The starting design is a helical minibinder of 88 residues, modelled against the UPF0235 protein DCW68_06425 from Alphaproteobacteria.

Target sequence: MMFTPTNNGLRFMVKLTPKGRKNALCGTISSPEGGEILKASVTAAPEDGKANEALIRLLSDSWDIPRATFCLTSGATSRLKGLFISGNPQALIGQAEGWPKISPGSKRK

Starting binder: SNKVSVEKYVEWFVNESVEDYGLPSSEEDKERFARLFKKHYKLYVKGKADKKEVRRKFRKLFPDLSEEDLSELMNDVFGMMKFIKDRQ

Here is the predicted structure of the unmutated complex.
């Protein structure tokens, strides 16, 4: 399971590769704890939060969710990041079933 | 609630870093990476990790990394240490 519901949103983890060839969702990998971690790449460099900003834009565009609902909860300087989506957790879980994990045309592996 | 497994996250981090940076990938090489990480993680938890010393040790382990890649790896190392520590 990728998403963990909370009282006021969803938590999830992303492995982000900066300075990649394209901005893309690249599927999931197993978490050490048995869940799933979303893989993403962005073309932006990691410095000054640029890769983090590009990640949020990519997620917002891919899932059709306002940028303002996303919050980086951990990993500001790490490739492994914790994120949060604010909202009603039951409604978000229902919507999450339709969220792509692989961008169209993305090549992975 | 139980603490996250340091061992499982270190193993995961080593495997991902080997892939991301094209590092030496034998089981012996991964074990050396994991041991170096865990040694400095213990210092990090105590607030005693010296970033310059950690960088020097990782340079010795991976002598062929560019300065840019070594710097990125060091950010990843300390980021992972913080990630694990915050979940203890």

The binder presents its first and fourth helices to the target's strands and neighbouring loops. On helix 1, Y9 and W12 rest against the region around target P32, while E16 and D20 pair with target K15. On helix 4, E68 pairs with target K19, E72 and D76 pair with target R79, and M80 and F83 lie against target L80.

Every structure and binding effect here is a model's prediction, not an experimental finding. Each design is compared with the parent sequence, the best so far. Residues belong to the binder unless marked as the target's.

## Design 1: Y9W and Y21A

Y9 lies against target P32 and E33, and Y21 grazes target R79. Is this variant predicted to improve on the parent sequence?

Result: No, it is roughly equal. W9 keeps both contacts and adds target L80, while A21 loses touch with the target. The changes may be neutral or may offset each other.

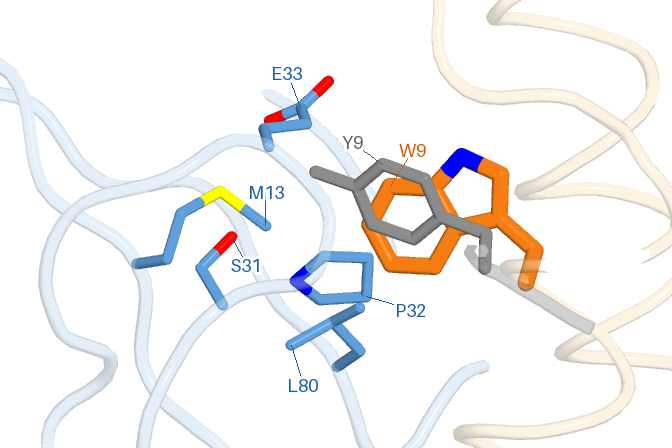
Y9W near target P32, E33 and L80, with the old side chain gray, the new one orange and target residues blue. Here and below, any dashes link polar atoms that lie close in one sampled model; a bond that most other predictions lack is treated as absent in the text.

## Design 2: E16K

E16 forms a salt bridge with target K15. Does E16K hurt predicted binding?

Result: Yes, severely. K16 only brushes target K15 and I29. Putting a positive charge beside the target's lysine probably turns attraction into repulsion.

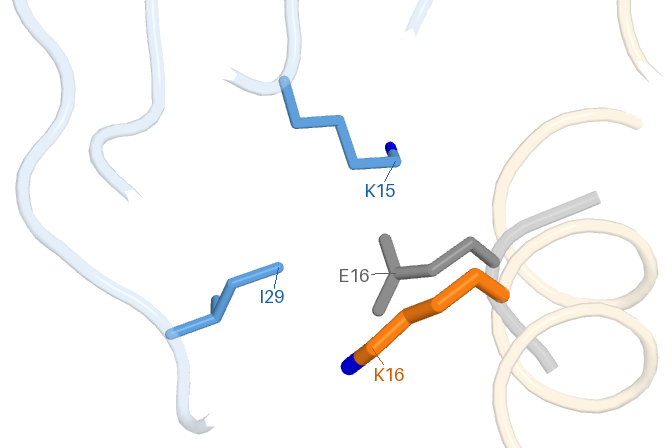
E16K with target K15 and I29.

## Design 3: E16D and R87E

E16 pairs with target K15, and R87 skims target S74. Would this variant be a stronger or weaker candidate?

Result: Neither; it seems equivalent in the model. D16 bridges to both target K15 and R79, but E87 sits near the like-charged target E33. A gain and a penalty may cancel.

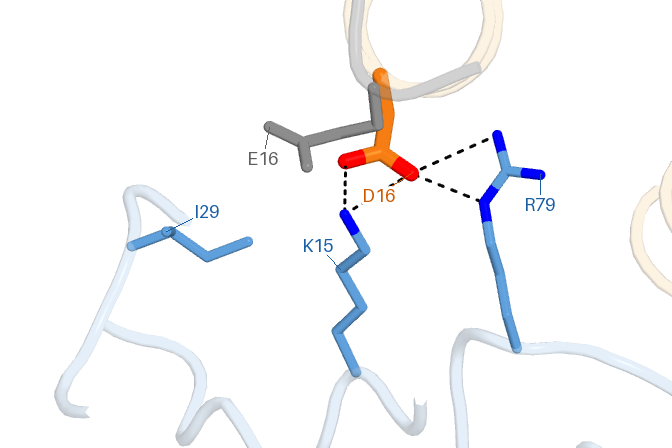
E16D with target K15, I29 and R79.

## Design 4: G79R

Binder G79, on helix 4, makes faint contact with target S78. Is G79R predicted to bind better, worse or equivalently?

Result: Far worse. The model cannot place the binder reliably. Glycine presumably lets the helix approach closely, leaving no room for arginine, whose charge may also suit this basic surface poorly.

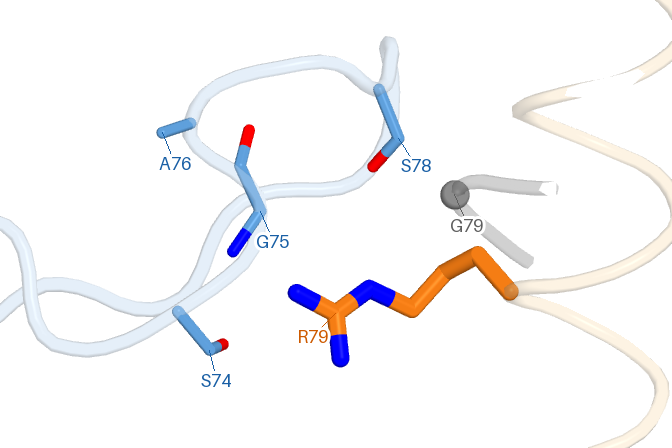
G79R with target S74, G75, A76 and S78.

## Design 5: S5H and D20V

S5, in a loop, has no lasting target contact, whereas D20 bridges to target K15 and R79. Do these changes sacrifice predicted binding strength?

Result: Yes, a great deal. No trustworthy arrangement of the complex emerges. Losing an acid between two positive side chains is the likelier cause, though S5H may contribute.

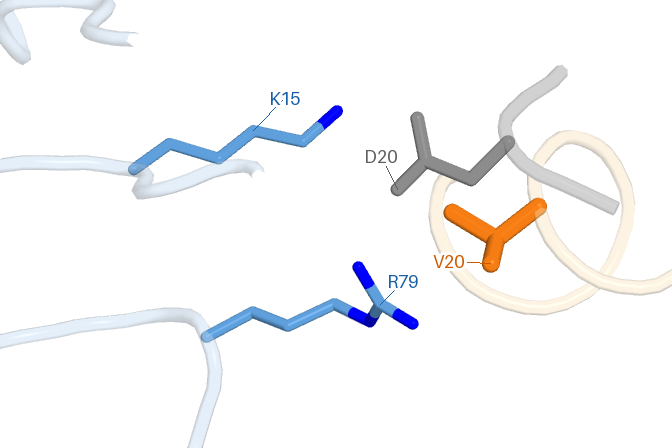
D20V with target K15 and R79.

## Design 6: E16D and E72R

E16 pairs with target K15, and E72 with target R79. Should we expect an improvement on the parent sequence?

Result: No, the prediction is about level. D16 keeps its salt bridge, while R72 merely grazes target T17 and P18. The bridge from E72 appears dispensable, although a new one between R87 and target E33 may compensate.

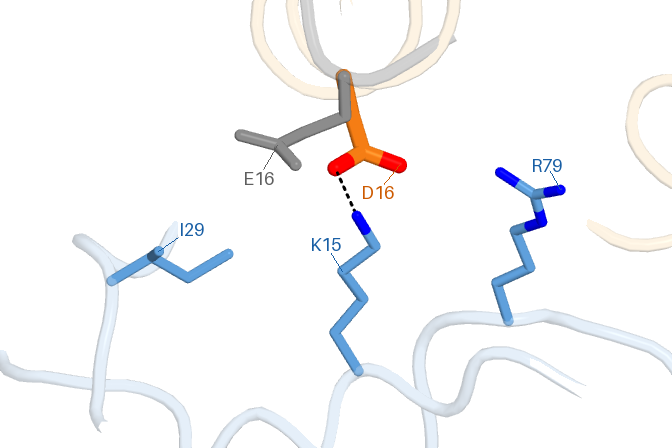
E16D with target K15, I29 and R79.

## Design 7: N75M

N75 lightly touches target T77. Does N75M harm binding in the model?

Result: No, it is essentially unchanged. M75 makes the same light contact, so the greasier side chain apparently finds little to bury itself against. The starting design is still the parent sequence.

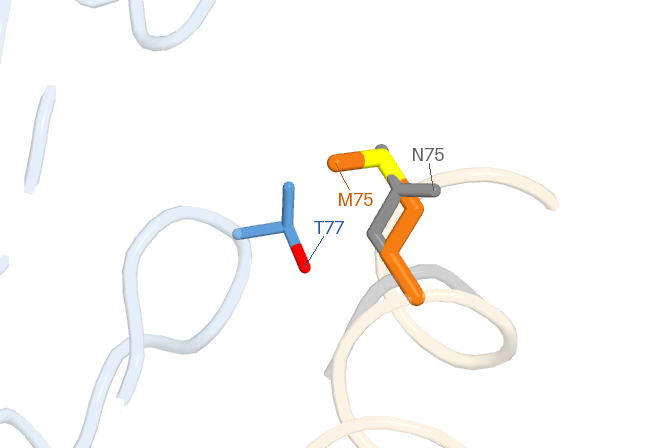
N75M with target T77.

## Design 8: V54T

V54, on helix 3, makes no sustained contact with the target. Does V54T make a stronger or weaker candidate?

Result: Stronger, the model suggests, and V54T is carried forward. T54 also stays clear of the target, but V4 now meets target P32 and R87 pairs with target E33. Any effect is presumably indirect, perhaps through the seating of the helices.

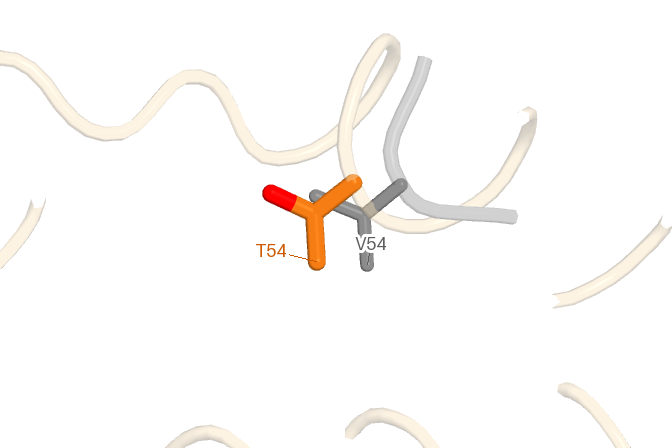
V54T, with no target residue close enough to draw.

## Design 9: E16Q and V45I

E16 still bridges to target K15, while V45, on helix 2, lies off the interface. What is the prediction: better, worse or equivalent?

Result: A better binder, and both changes join the parent sequence. Q16 rests against target K15 and hydrogen-bonds to it; I45 remains off the interface. A neutral polar partner seems sufficient for this lysine, though neither change can be credited alone.

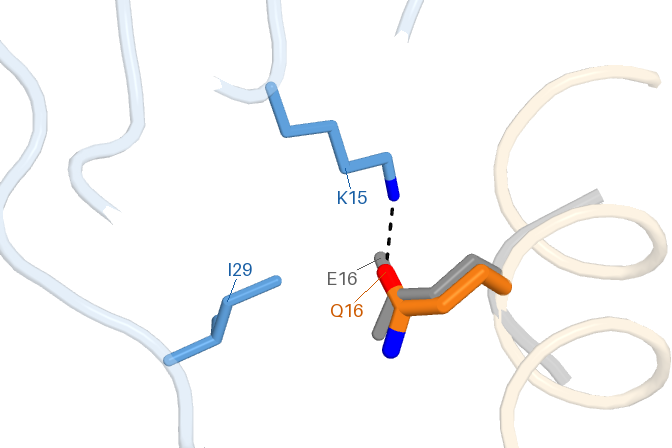
E16Q with target K15 and I29.

## Design 10: W12M

W12 nestles against target P32, I37 and L80 and hydrogen-bonds to the backbone of target S30. Does W12M cost predicted strength?

Result: Yes, heavily. M12 reaches only target I29 and P32. Methionine lacks both the broad ring and the NH donor, which probably anchor helix 1 on this hydrophobic patch.

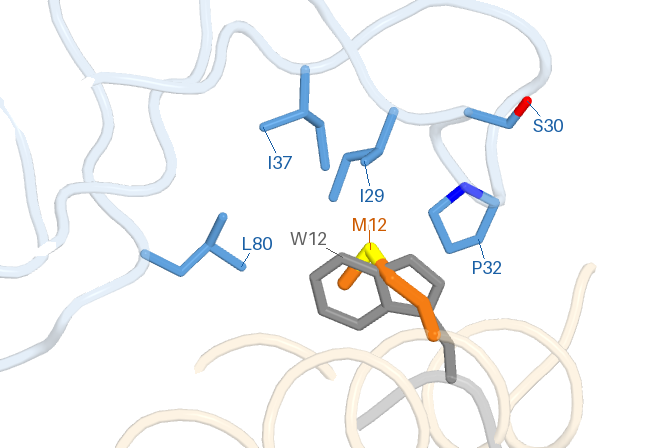
W12M with target I29, S30, P32, I37 and L80.

## Design 11: A49L and F83R

A49 sits in a loop without steady target contact, and F83 leans on target M13 and L80. Is the variant predicted to beat the parent sequence?

Result: Yes, it is an improvement, and both changes are kept. R83 retains those contacts, plausibly through its long carbon chain, and adds a hydrogen bond to target S74. L49 stays off the target, but either change could underlie the gain.

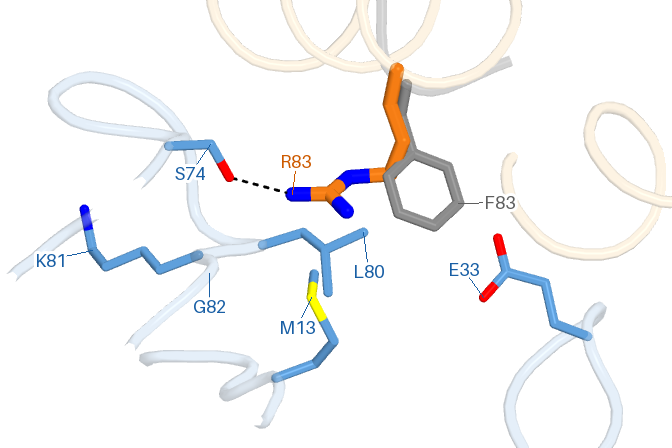
F83R with target M13, E33, S74, L80, K81 and G82.

## Design 12: Y21Q

Y21 has only a glancing contact with target R79. Is Y21Q expected to hurt binding?

Result: Yes, predicted binding weakens. Q21 grazes the same arginine, so the contacts do not explain the loss. Nor is an aromatic ring clearly required, since alanine was tolerated here alongside Y9W.

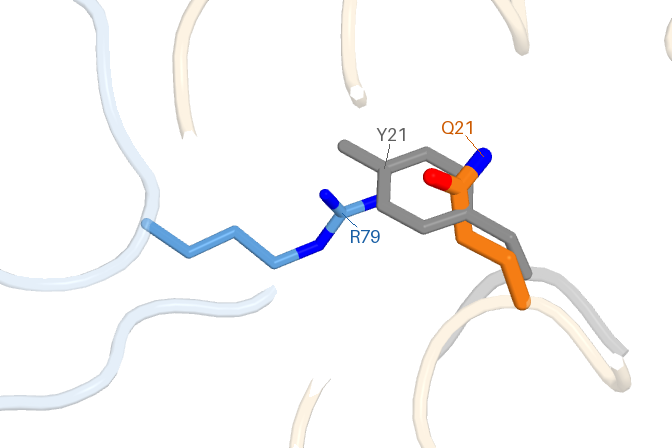
Y21Q with target R79.

## Design 13: D76S

D76 grips target R79 through packing, a salt bridge and a hydrogen bond to its backbone. Would D76S be a stronger or weaker candidate?

Result: Much weaker, by prediction. S76 hardly reaches target S78 and R79, probably because it is short and uncharged. A returning bridge from E72 to target R79 does not make up the loss.

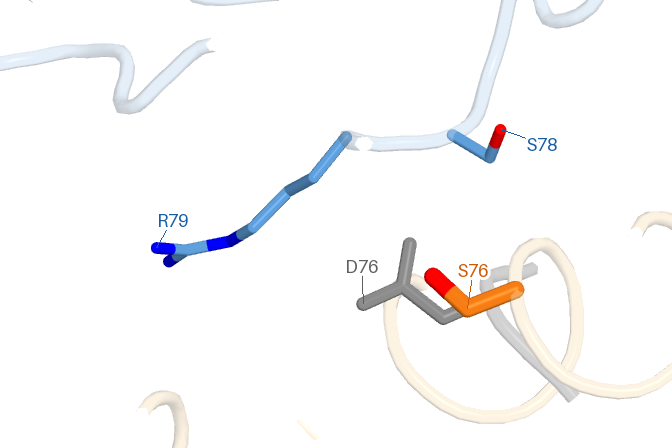
D76S with target S78 and R79.

## Design 14: Q16Y and D76E

Q16 hydrogen-bonds to target K15, and D76 holds target R79. Does the model rate this variant better, worse or equivalent?

Result: Much worse. Y16 lies against target K15 without the hydrogen bond. E76 keeps the backbone bond to target R79 but trades the salt bridge for contacts with target S78. Either loss could matter.

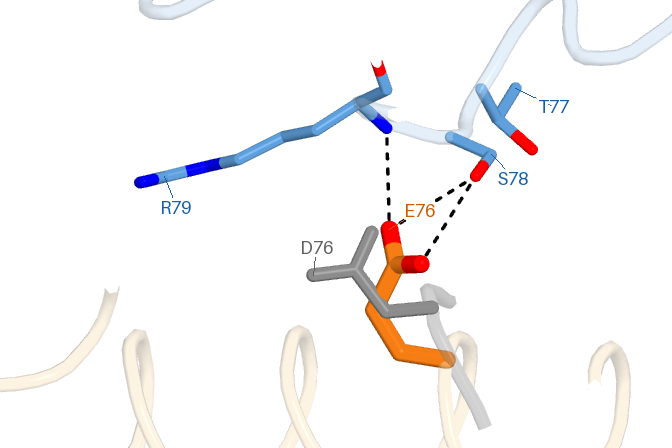
D76E with target T77, S78 and R79.

## Design 15: Y21Q and D76Q

Y21 skims target R79, the residue that D76 binds closely. Does this pair give up predicted strength?

Result: Yes, by a wide margin. Q21 loses contact, and Q76 keeps the packing and backbone bond but cannot form a salt bridge. The drop exceeds that of Y21Q alone, suggesting that the charge at position 76 matters.

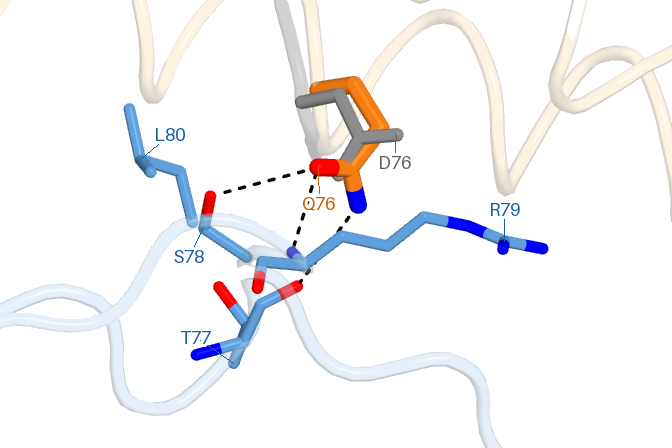
D76Q with target T77, S78, R79 and L80.

## Design 16: Y9N and D76E

Y9 covers target P32 and E33 and hydrogen-bonds to the latter, while D76 engages target R79. Is an improvement predicted?

Result: No, a large step backward. N9 keeps the hydrogen bond but packs only against target P32, and V4 and K8 lose their contacts nearby. E76 again bonds to target S78 and misses the salt bridge. Glutamate's extra carbon may misplace the charge, although it is never tested alone.

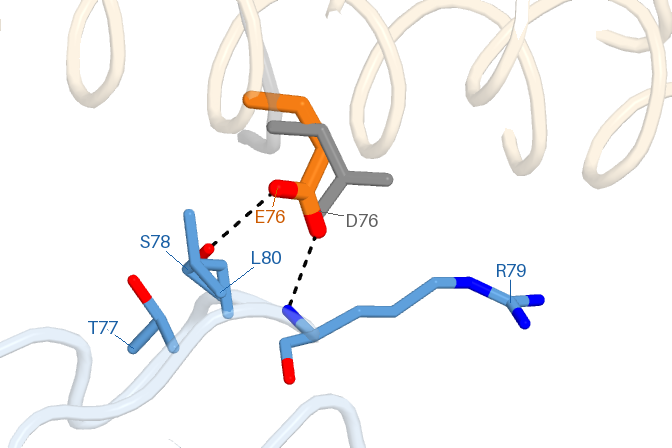
D76E with target T77, S78, R79 and L80.

## Design 17: R83H

R83 lies on target M13 and L80 and hydrogen-bonds to target S74. Does R83H weaken modelled binding?

Result: No, it is essentially the same, and the parent sequence stands. H83 keeps the packing without the hydrogen bond, which suggests that bond is optional.

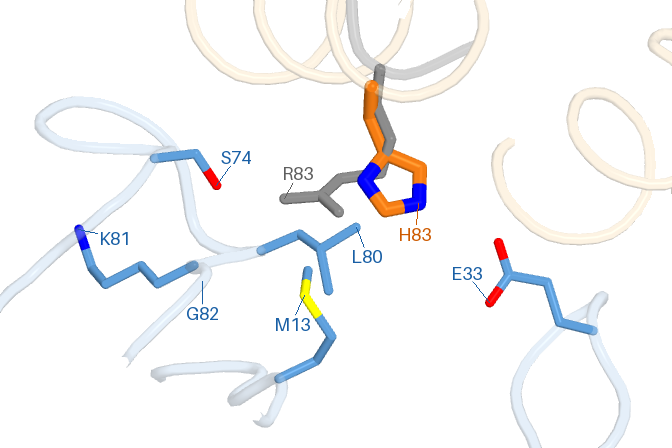
R83H with target M13, E33, S74, L80, K81 and G82.

## What the target wants from a binder

The best overall is design 11, carrying E16Q, V45I, A49L, V54T and F83R. It is predicted to bind far better than the start, with a confidently modelled interface.

Final binder: SNKVSVEKYVEWFVNQSVEDYGLPSSEEDKERFARLFKKHYKLYIKGKLDKKETRRKFRKLFPDLSEEDLSELMNDVFGMMKRIKDRQ

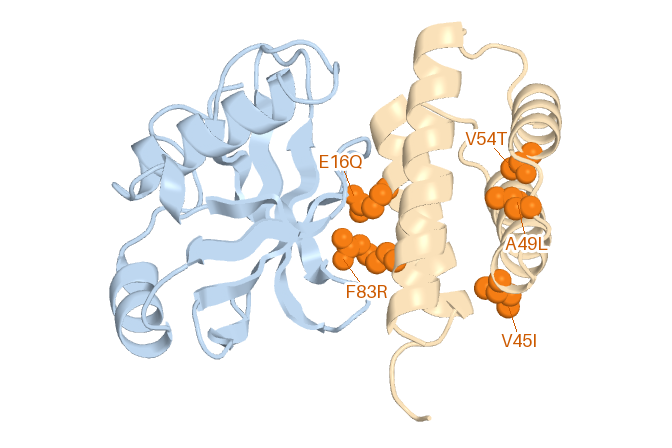
The final complex, with the target pale blue, the binder pale orange and the changed side chains as orange spheres.

On helix 1, the predictions favor tryptophan at 12, covering target P32, I37 and L80 and bonding to the target backbone. Position 16 suits glutamine or an acid facing target K15. An aromatic residue at 9 and aspartate at 20 also look worth keeping, though both are tested only in paired changes.

On helix 4, they favor aspartate at 76, which engages both the side chain and backbone of target R79, and keeping glycine at 79. Position 83 accepts arginine or histidine, each able to lie against target M13 and L80. Positions 72 and 75 appear more forgiving. Positions 45, 49 and 54 change in favored designs without touching the target, for reasons the contacts leave open.

The predictions argue against lysine at 16, arginine at 79, methionine at 12 and glutamine at 21. Every design that replaces D76 is also predicted to bind far worse, even when the replacement keeps the negative charge.